The target is a MarR family winged helix-turn-helix transcriptional regulator from Actinomycetes.

Target sequence: MPLDPVDALVQLSFVVQRAIATAGAAHDLSVVQVRMLGILRDREPGMLELGVHLGLDKSSVTGLVSRAEKRGLVRRSASPHDGRVVLVSLTAAGREVTERGEAEIRDRVFALTEHLTARQRAELTMLVGTIVGDESESGEREESGEREESGEREESGEREESGEREA

Starting nanobody binder, numbered sequentially along the chain: QVKLQESGGGLVQPGESLTLSCAVSVRSSSNLILGWYRQAPGKQREMVASINGEGDTIYLDSVKGRFTVSRDNTKNTVKLQMNSLKPEDTAIYYCNALIFGLFYAENYWGQGTQVTVSS

Predicted complex (target, then binder):
Amino acid sequence: MPLDPVDALVQLSFVVQRAIATAGAAHDLSVVQVRMLGILRDREPGMLELGVHLGLDKSSVTGLVSRAEKRGLVRRSASPHDGRVVLVSLTAAGREVTERGEAEIRDRVFALTEHLTARQRAELTMLVGTIVGDESESGEREESGEREESGEREESGEREESGEREA
Amino acid sequence: QVKLQESGGGLVQPGESLTLSCAVSVRSSSNLILGWYRQAPGKQREMVASINGEGDTIYLDSVKGRFTVSRDNTKNTVKLQMNSLKPEDTAIYYCNALIFGLFYAENYWGQGTQVTVSS
């Protein structure tokens, strides 16, 4: 009996999550630590902003950052715009670990698709893009620009999204 | 800094054609997925057509054979040729650009252009 789309997505998520966990464990990182470091590769968020991205409350994100800081992977610094805001960024060692972990994740996840043609991988990517677009959560709030003056919304994942996600 | 601006919407009769166009301003990789979504009153926004940098396409089943998405990377435009239009194609059509990596996905949306099919 063939899988329906729900079964397919759930099974794929388990396989992908296992690949991420395996790559993280090779560097003594939990899945949530891998997620944090991945966000920090491209951004230097404030502590509260980081908590929102990770779905963690303030005490949990503070603990996570403190443990990574003790390992020399991240550092905290004062925001140049507001000295009360604490930014989080990667150290050189943290960047190296993050890049190696991301490369390992890419290799493991790509290998899951090795029996697909390049065209099939392109179609999968485009279909997944349709699913993971944040239109139902964030895009509605940003669709016309009426939200421009609010500027700081973080809806469920975001009230804040779409207009200005930095890459 | 991705900006999207649609054009080409309007009012047409069933069976007629329209071409939507979207000017896309990009700052980085050519690995954007570009596309068209539509939203009819009271319905969820749905993907109509999508195209990647290599020219691979996907389509909503109900528009296959009638709509064609195309992309001109030198002009940074994406177009939707809509043939054999039906009243159920009436919607606001949005241009979309998607960039995503392992730990983030970013959608950029145009303002939308109205397409109305009536007799």

All structures and effects on binding described here are computed predictions, not laboratory measurements.

Do D56→T and A105→E make the binder less effective? No, it is predicted to bind about equally well, and neither substitution is kept. In CDR2, T56 retains the aspartate's contact with the target's A122 and adds M126. In CDR3, where alanine had no steady partner, E105 rests against the target's V132 and hydrogen-bonds to S136. The pose shifts, and these extra contacts bring no clear gain.

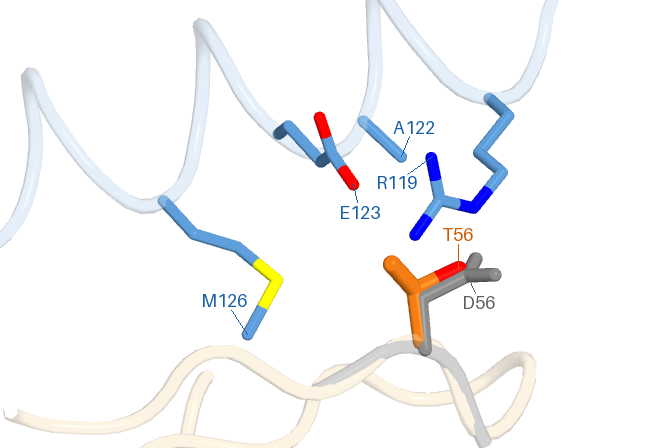
D56→T near target residues A122 and M126, with the old side chain gray, the new one orange and the target's residues blue. Throughout, dashed lines are the polar contacts of just the one model drawn; a bond that most other predictions lack is treated as absent in the text.

How do Y104→R and Y108→R change affinity? The prediction leaves it about unchanged, so the starting design stays. Y104 in CDR3 only grazes the target's D42, whereas R104 lies against the target's R43, where repulsion between like charges may offset the added contact. Position 108 has no steady partner either way.

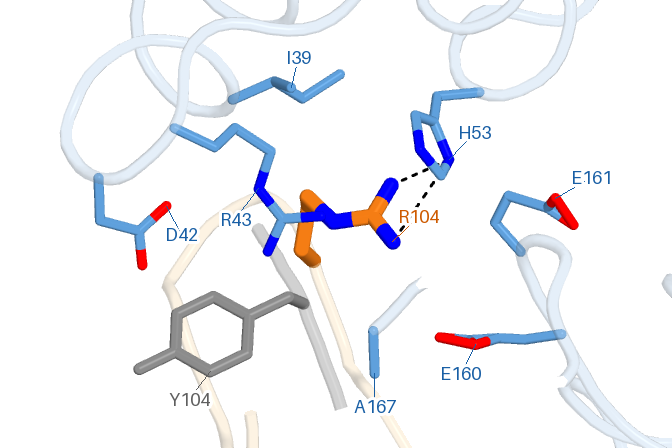
Y104→R near target residues I39, D42 and R43.

Following Y104→H and A105→G, how does the binder compare with the best design so far? It is predicted to bind worse, and both are dropped. H104 brushes the target's R43 instead of D42, and position 105 still has no steady contact. The contacts explain little, though glycine may loosen CDR3.

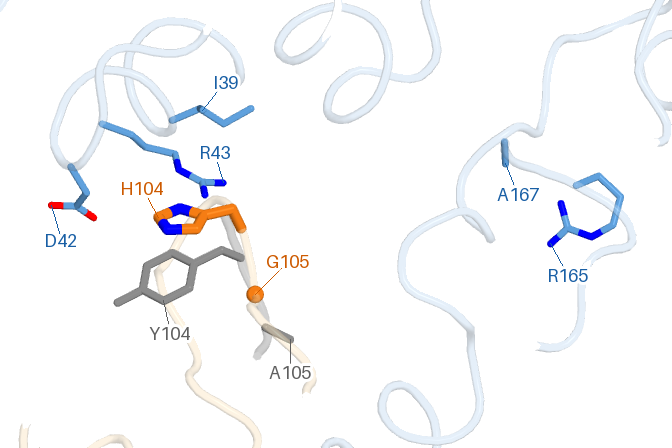
Y104→H and A105→G near target residues I39, D42 and R43.

Do D56→S and F100→Y weaken binding? Yes, according to the model, so neither is retained. D56 sat against the target's A122, and F100 in CDR3 against T125. The variant cannot be placed reliably, leaving it unclear whether the shorter serine or the added ring hydroxyl is responsible.

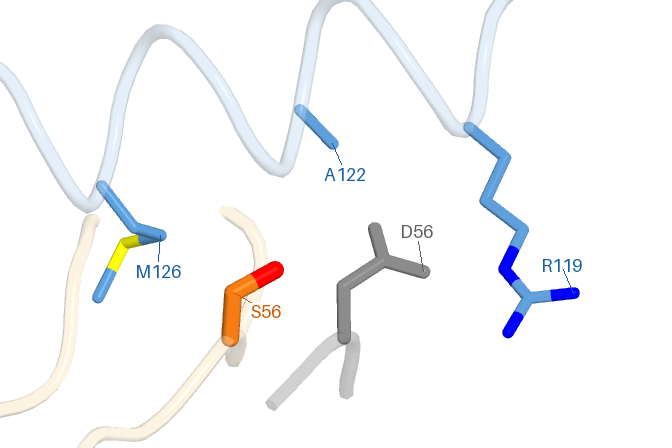
D56→S near target residues R119, A122 and M126.

What do N52→S and N107→S do to affinity? They are predicted to raise it, and this becomes the best design so far. In CDR2, S52 retreats to a light touch on the target's M126. In CDR3, S107 keeps the asparagine's contact with the target's G133 and adds a hydrogen bond to its backbone. As the pose shifts, the binder's D56 reaches M126, F100 reaches G129 and Y104 hydrogen-bonds to R43. Smaller side chains may allow closer seating on this helix, though neither substitution can be credited alone.

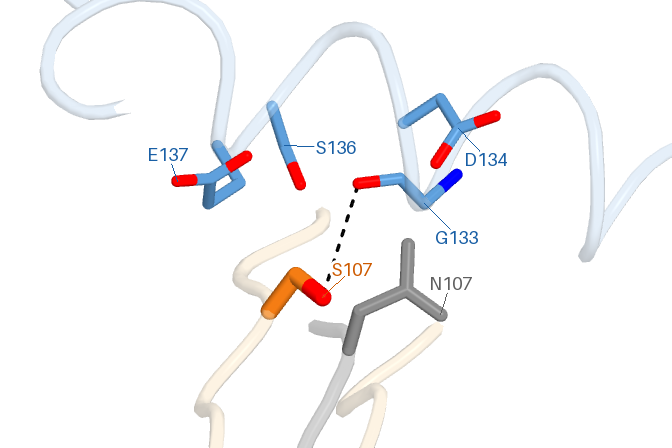
N107→S near target residues G133, D134, S136 and E137.

With S52→N and L98→F, how does the binder compare with the best design so far? Its computed binding is weaker, and the pair is discarded. N52 presses on the target's M126 again, while F98 in CDR3 adds V132 to the leucine's contacts with the target's G129 and G133. However, the binder's M47 loses T130, D56 loses M126 and I58 loses L127. The added bulk may lever the binder away from this helix.

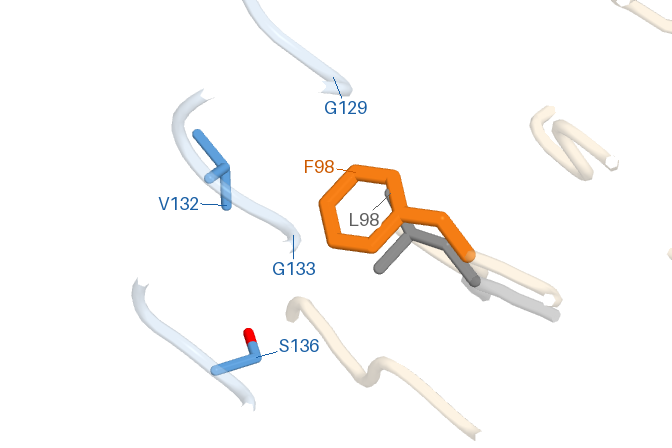
L98→F near target residues G129, V132 and G133.

Do I33→Y and A105→G make the binder less effective? Yes, predicted binding falls sharply, and neither is kept. I33 in CDR1 lay against the target's M126, while A105 skimmed V132 and S136. No reliable pose emerges. Tyrosine could crowd the methionine, but G105 also appeared in an earlier weaker variant and may share responsibility.

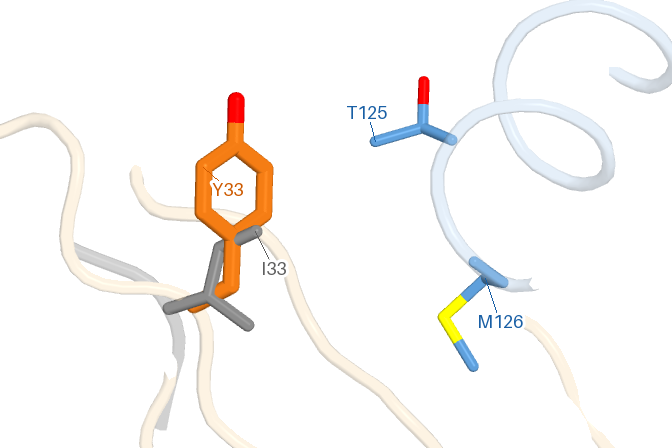
I33→Y near target residues T125 and M126.

How do L98→Q and I99→V affect affinity? They are expected to lower it, so both are dropped. Q98 hydrogen-bonds to the backbone of the target's G129 but gives up the leucine's contact with G133. Its neighbor at 99 has no steady partner before or after. The binder's D56 also loses M126, F100 loses V128 and Y104 loses its hydrogen bond to R43. Leucine may cover the flat, glycine-rich helix face better than a polar amide does.

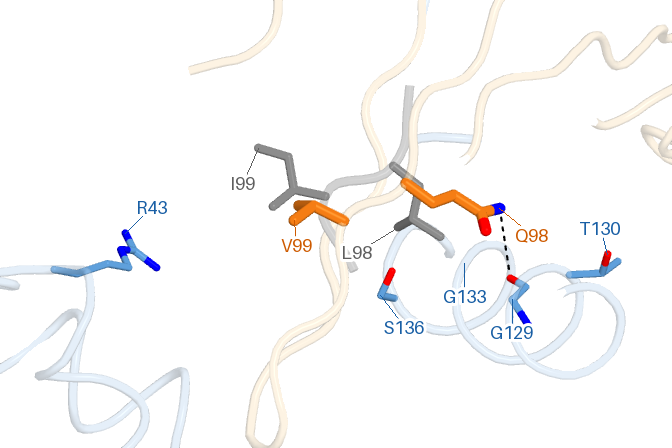
L98→Q and I99→V near target residues G129, T130 and G133.

After I33→V and F103→G, where does the binder stand against the best design so far? It is predicted to bind far worse, and the round is set aside. Valine shortens the side chain facing the target's M126, and glycine removes the CDR3 ring nestled among the target's V34, R35, G38, E102 and I105. With no dependable pose, lost nonpolar packing is a plausible cause, but the two effects cannot be separated.

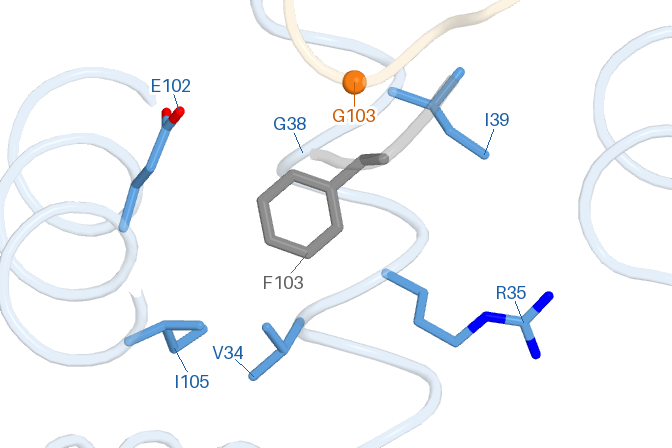
F103→G near target residues V34, G38, E102 and I105, with the variant laid onto the earlier design's pose.

Do S30→P and E106→D weaken binding? No, it is modelled as about equal, and the best design so far stays. Position 30 in CDR1 has no steady contact either way. In CDR3, the shorter D106 preserves the glutamate's salt bridge to the target's R43, suggesting that either acid can serve. The binder's Y104 loses R43 and F100 loses V128, at no evident net cost.

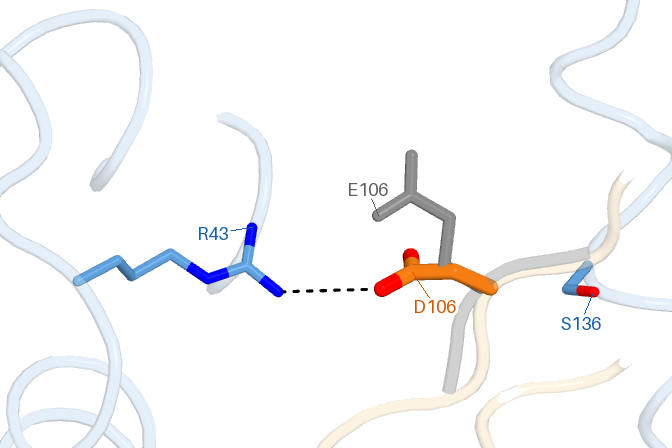
E106→D near target residues R43 and S136.

How do D56→G and E106→D change affinity? They lower it greatly in the prediction, and neither is adopted. D106 again pairs with the target's R43, but G56 gives up A122 and hardly reaches M126. In the shifted pose, the binder's M47, I58 and F100 lose T130, L127 and V128, respectively, although F103 gains I20 and Y104 gains I39 and D42. Since D106 was tolerated in the previous round, removing the side chain at 56 is the likelier cause.

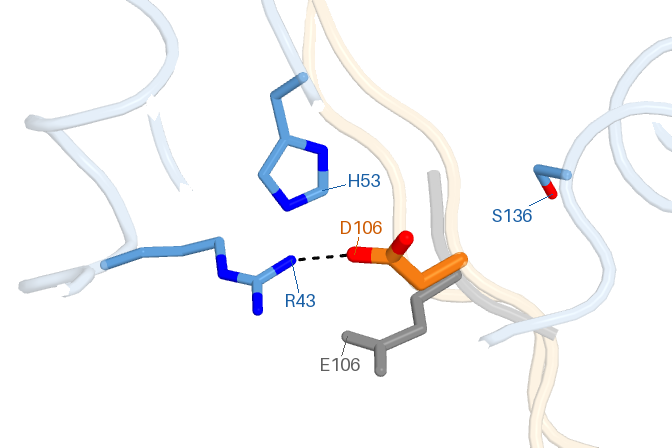
E106→D near target residues R43, H53 and S136.

Following F100→L and F103→L, how does the binder compare with the best design so far? It is predicted to bind better, and both substitutions are carried forward. Of the phenylalanine's contacts with the target's T125, V128, G129 and V132, L100 keeps only V132. L103 holds the target's V34, G38 and E102 while releasing R35 and I105. The reduced contact does not itself explain the gain, but leucines may fit these helices more easily while remaining hydrophobic.

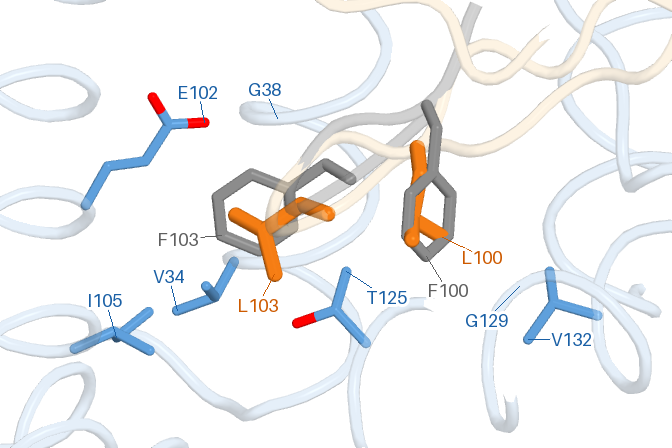
F100→L and F103→L near target residues V34, G38, E102 and V132.

Do L102→G and Y108→E make the binder less effective? Yes, much less in the model, so both are dropped. The binder's L102 in CDR3 rested on the target's E102 and I105, while Y108 had no steady partner. The variant has no trustworthy pose. Losing the leucine's packing seems the more direct explanation, although the new charge may contribute.

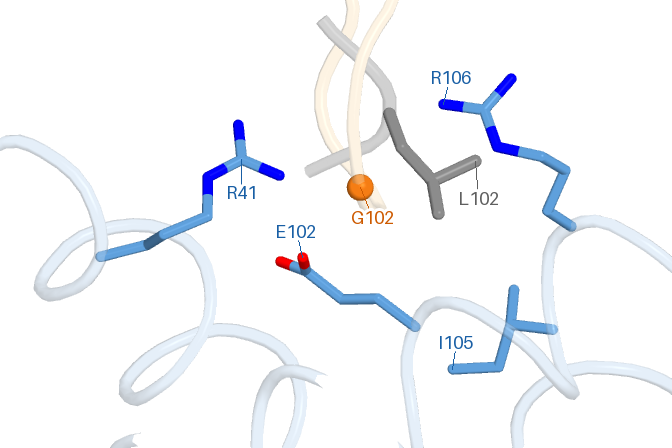
The binder's L102→G near target residues E102, I105 and R106.

What do S50→Y and L98→F do to affinity? They are predicted to reduce it greatly, and neither is kept. S50 in CDR2 only grazed the target's M126, and L98 covered G129 and G133. The variant cannot be positioned with confidence. Two large rings may crowd this helix, consistent with the earlier loss involving F98.

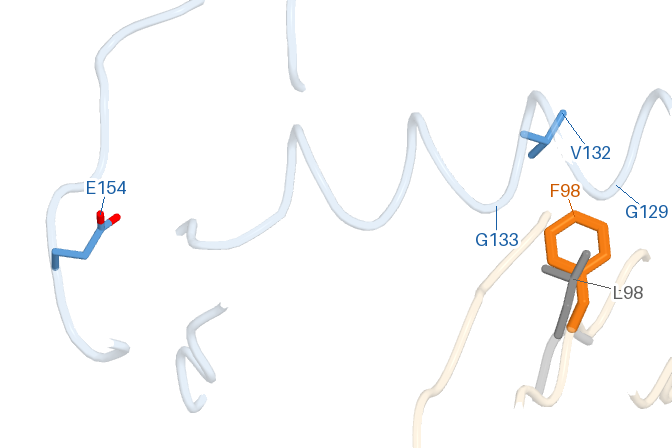
L98→F near target residues G129, V132 and G133.

With D56→E and E106→P, how does the binder compare with the best design so far? Its predicted binding is far worse, and both are discarded. Glutamate lengthens the side chain that met the target's A122 and M126. Proline removes the charge that paired with the target's R43 and constrains the CDR3 backbone. Either could matter, and there is no reliable pose to distinguish them.

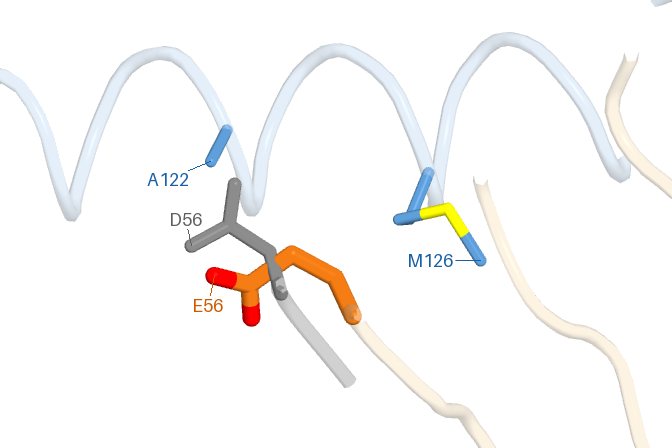
D56→E near target residues A122 and M126.

The best design overall carries N52→S, F100→L, F103→L and N107→S. It is predicted to bind far better than the starting design, with moderate confidence in its modelled interface.

Final sequence: QVKLQESGGGLVQPGESLTLSCAVSVRSSSNLILGWYRQAPGKQREMVASISGEGDTIYLDSVKGRFTVSRDNTKNTVKLQMNSLKPEDTAIYYCNALILGLLYAESYWGQGTQVTVSS

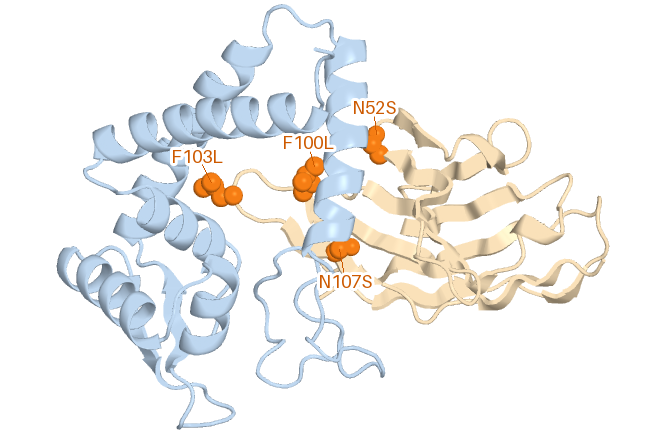
The final complex, with the target pale blue, the binder pale orange and the side chains that differ from the start shown as orange spheres.

What does this target want from a binder? The predictions favor mostly medium-sized nonpolar side chains along the target helix running from A122 to S136. The binder's I33 and I58 meet M126, M47 meets T130, L98 covers G129 and G133, and L100 meets V132. Alongside them, the predictions favor serines at 52 and 107, and an aspartate, or possibly threonine, at 56 against A122 and M126.

On the neighboring helices, the favored arrangement puts the binder's L102 against the target's E102 and I105, and L103 against V34, G38 and E102. The target's loop residue R43 takes a hydrogen bond from Y104 and a salt bridge from an acid at 106, while the framework's W109 rests on the target's E137.

The predictions argue against added aromatic bulk at binder positions 33, 50 and 98, glutamine at 98, proline at 106, and glycine at 56, 102, 103 or 105. Because every round changes two residues, these preferences for individual positions remain inferences.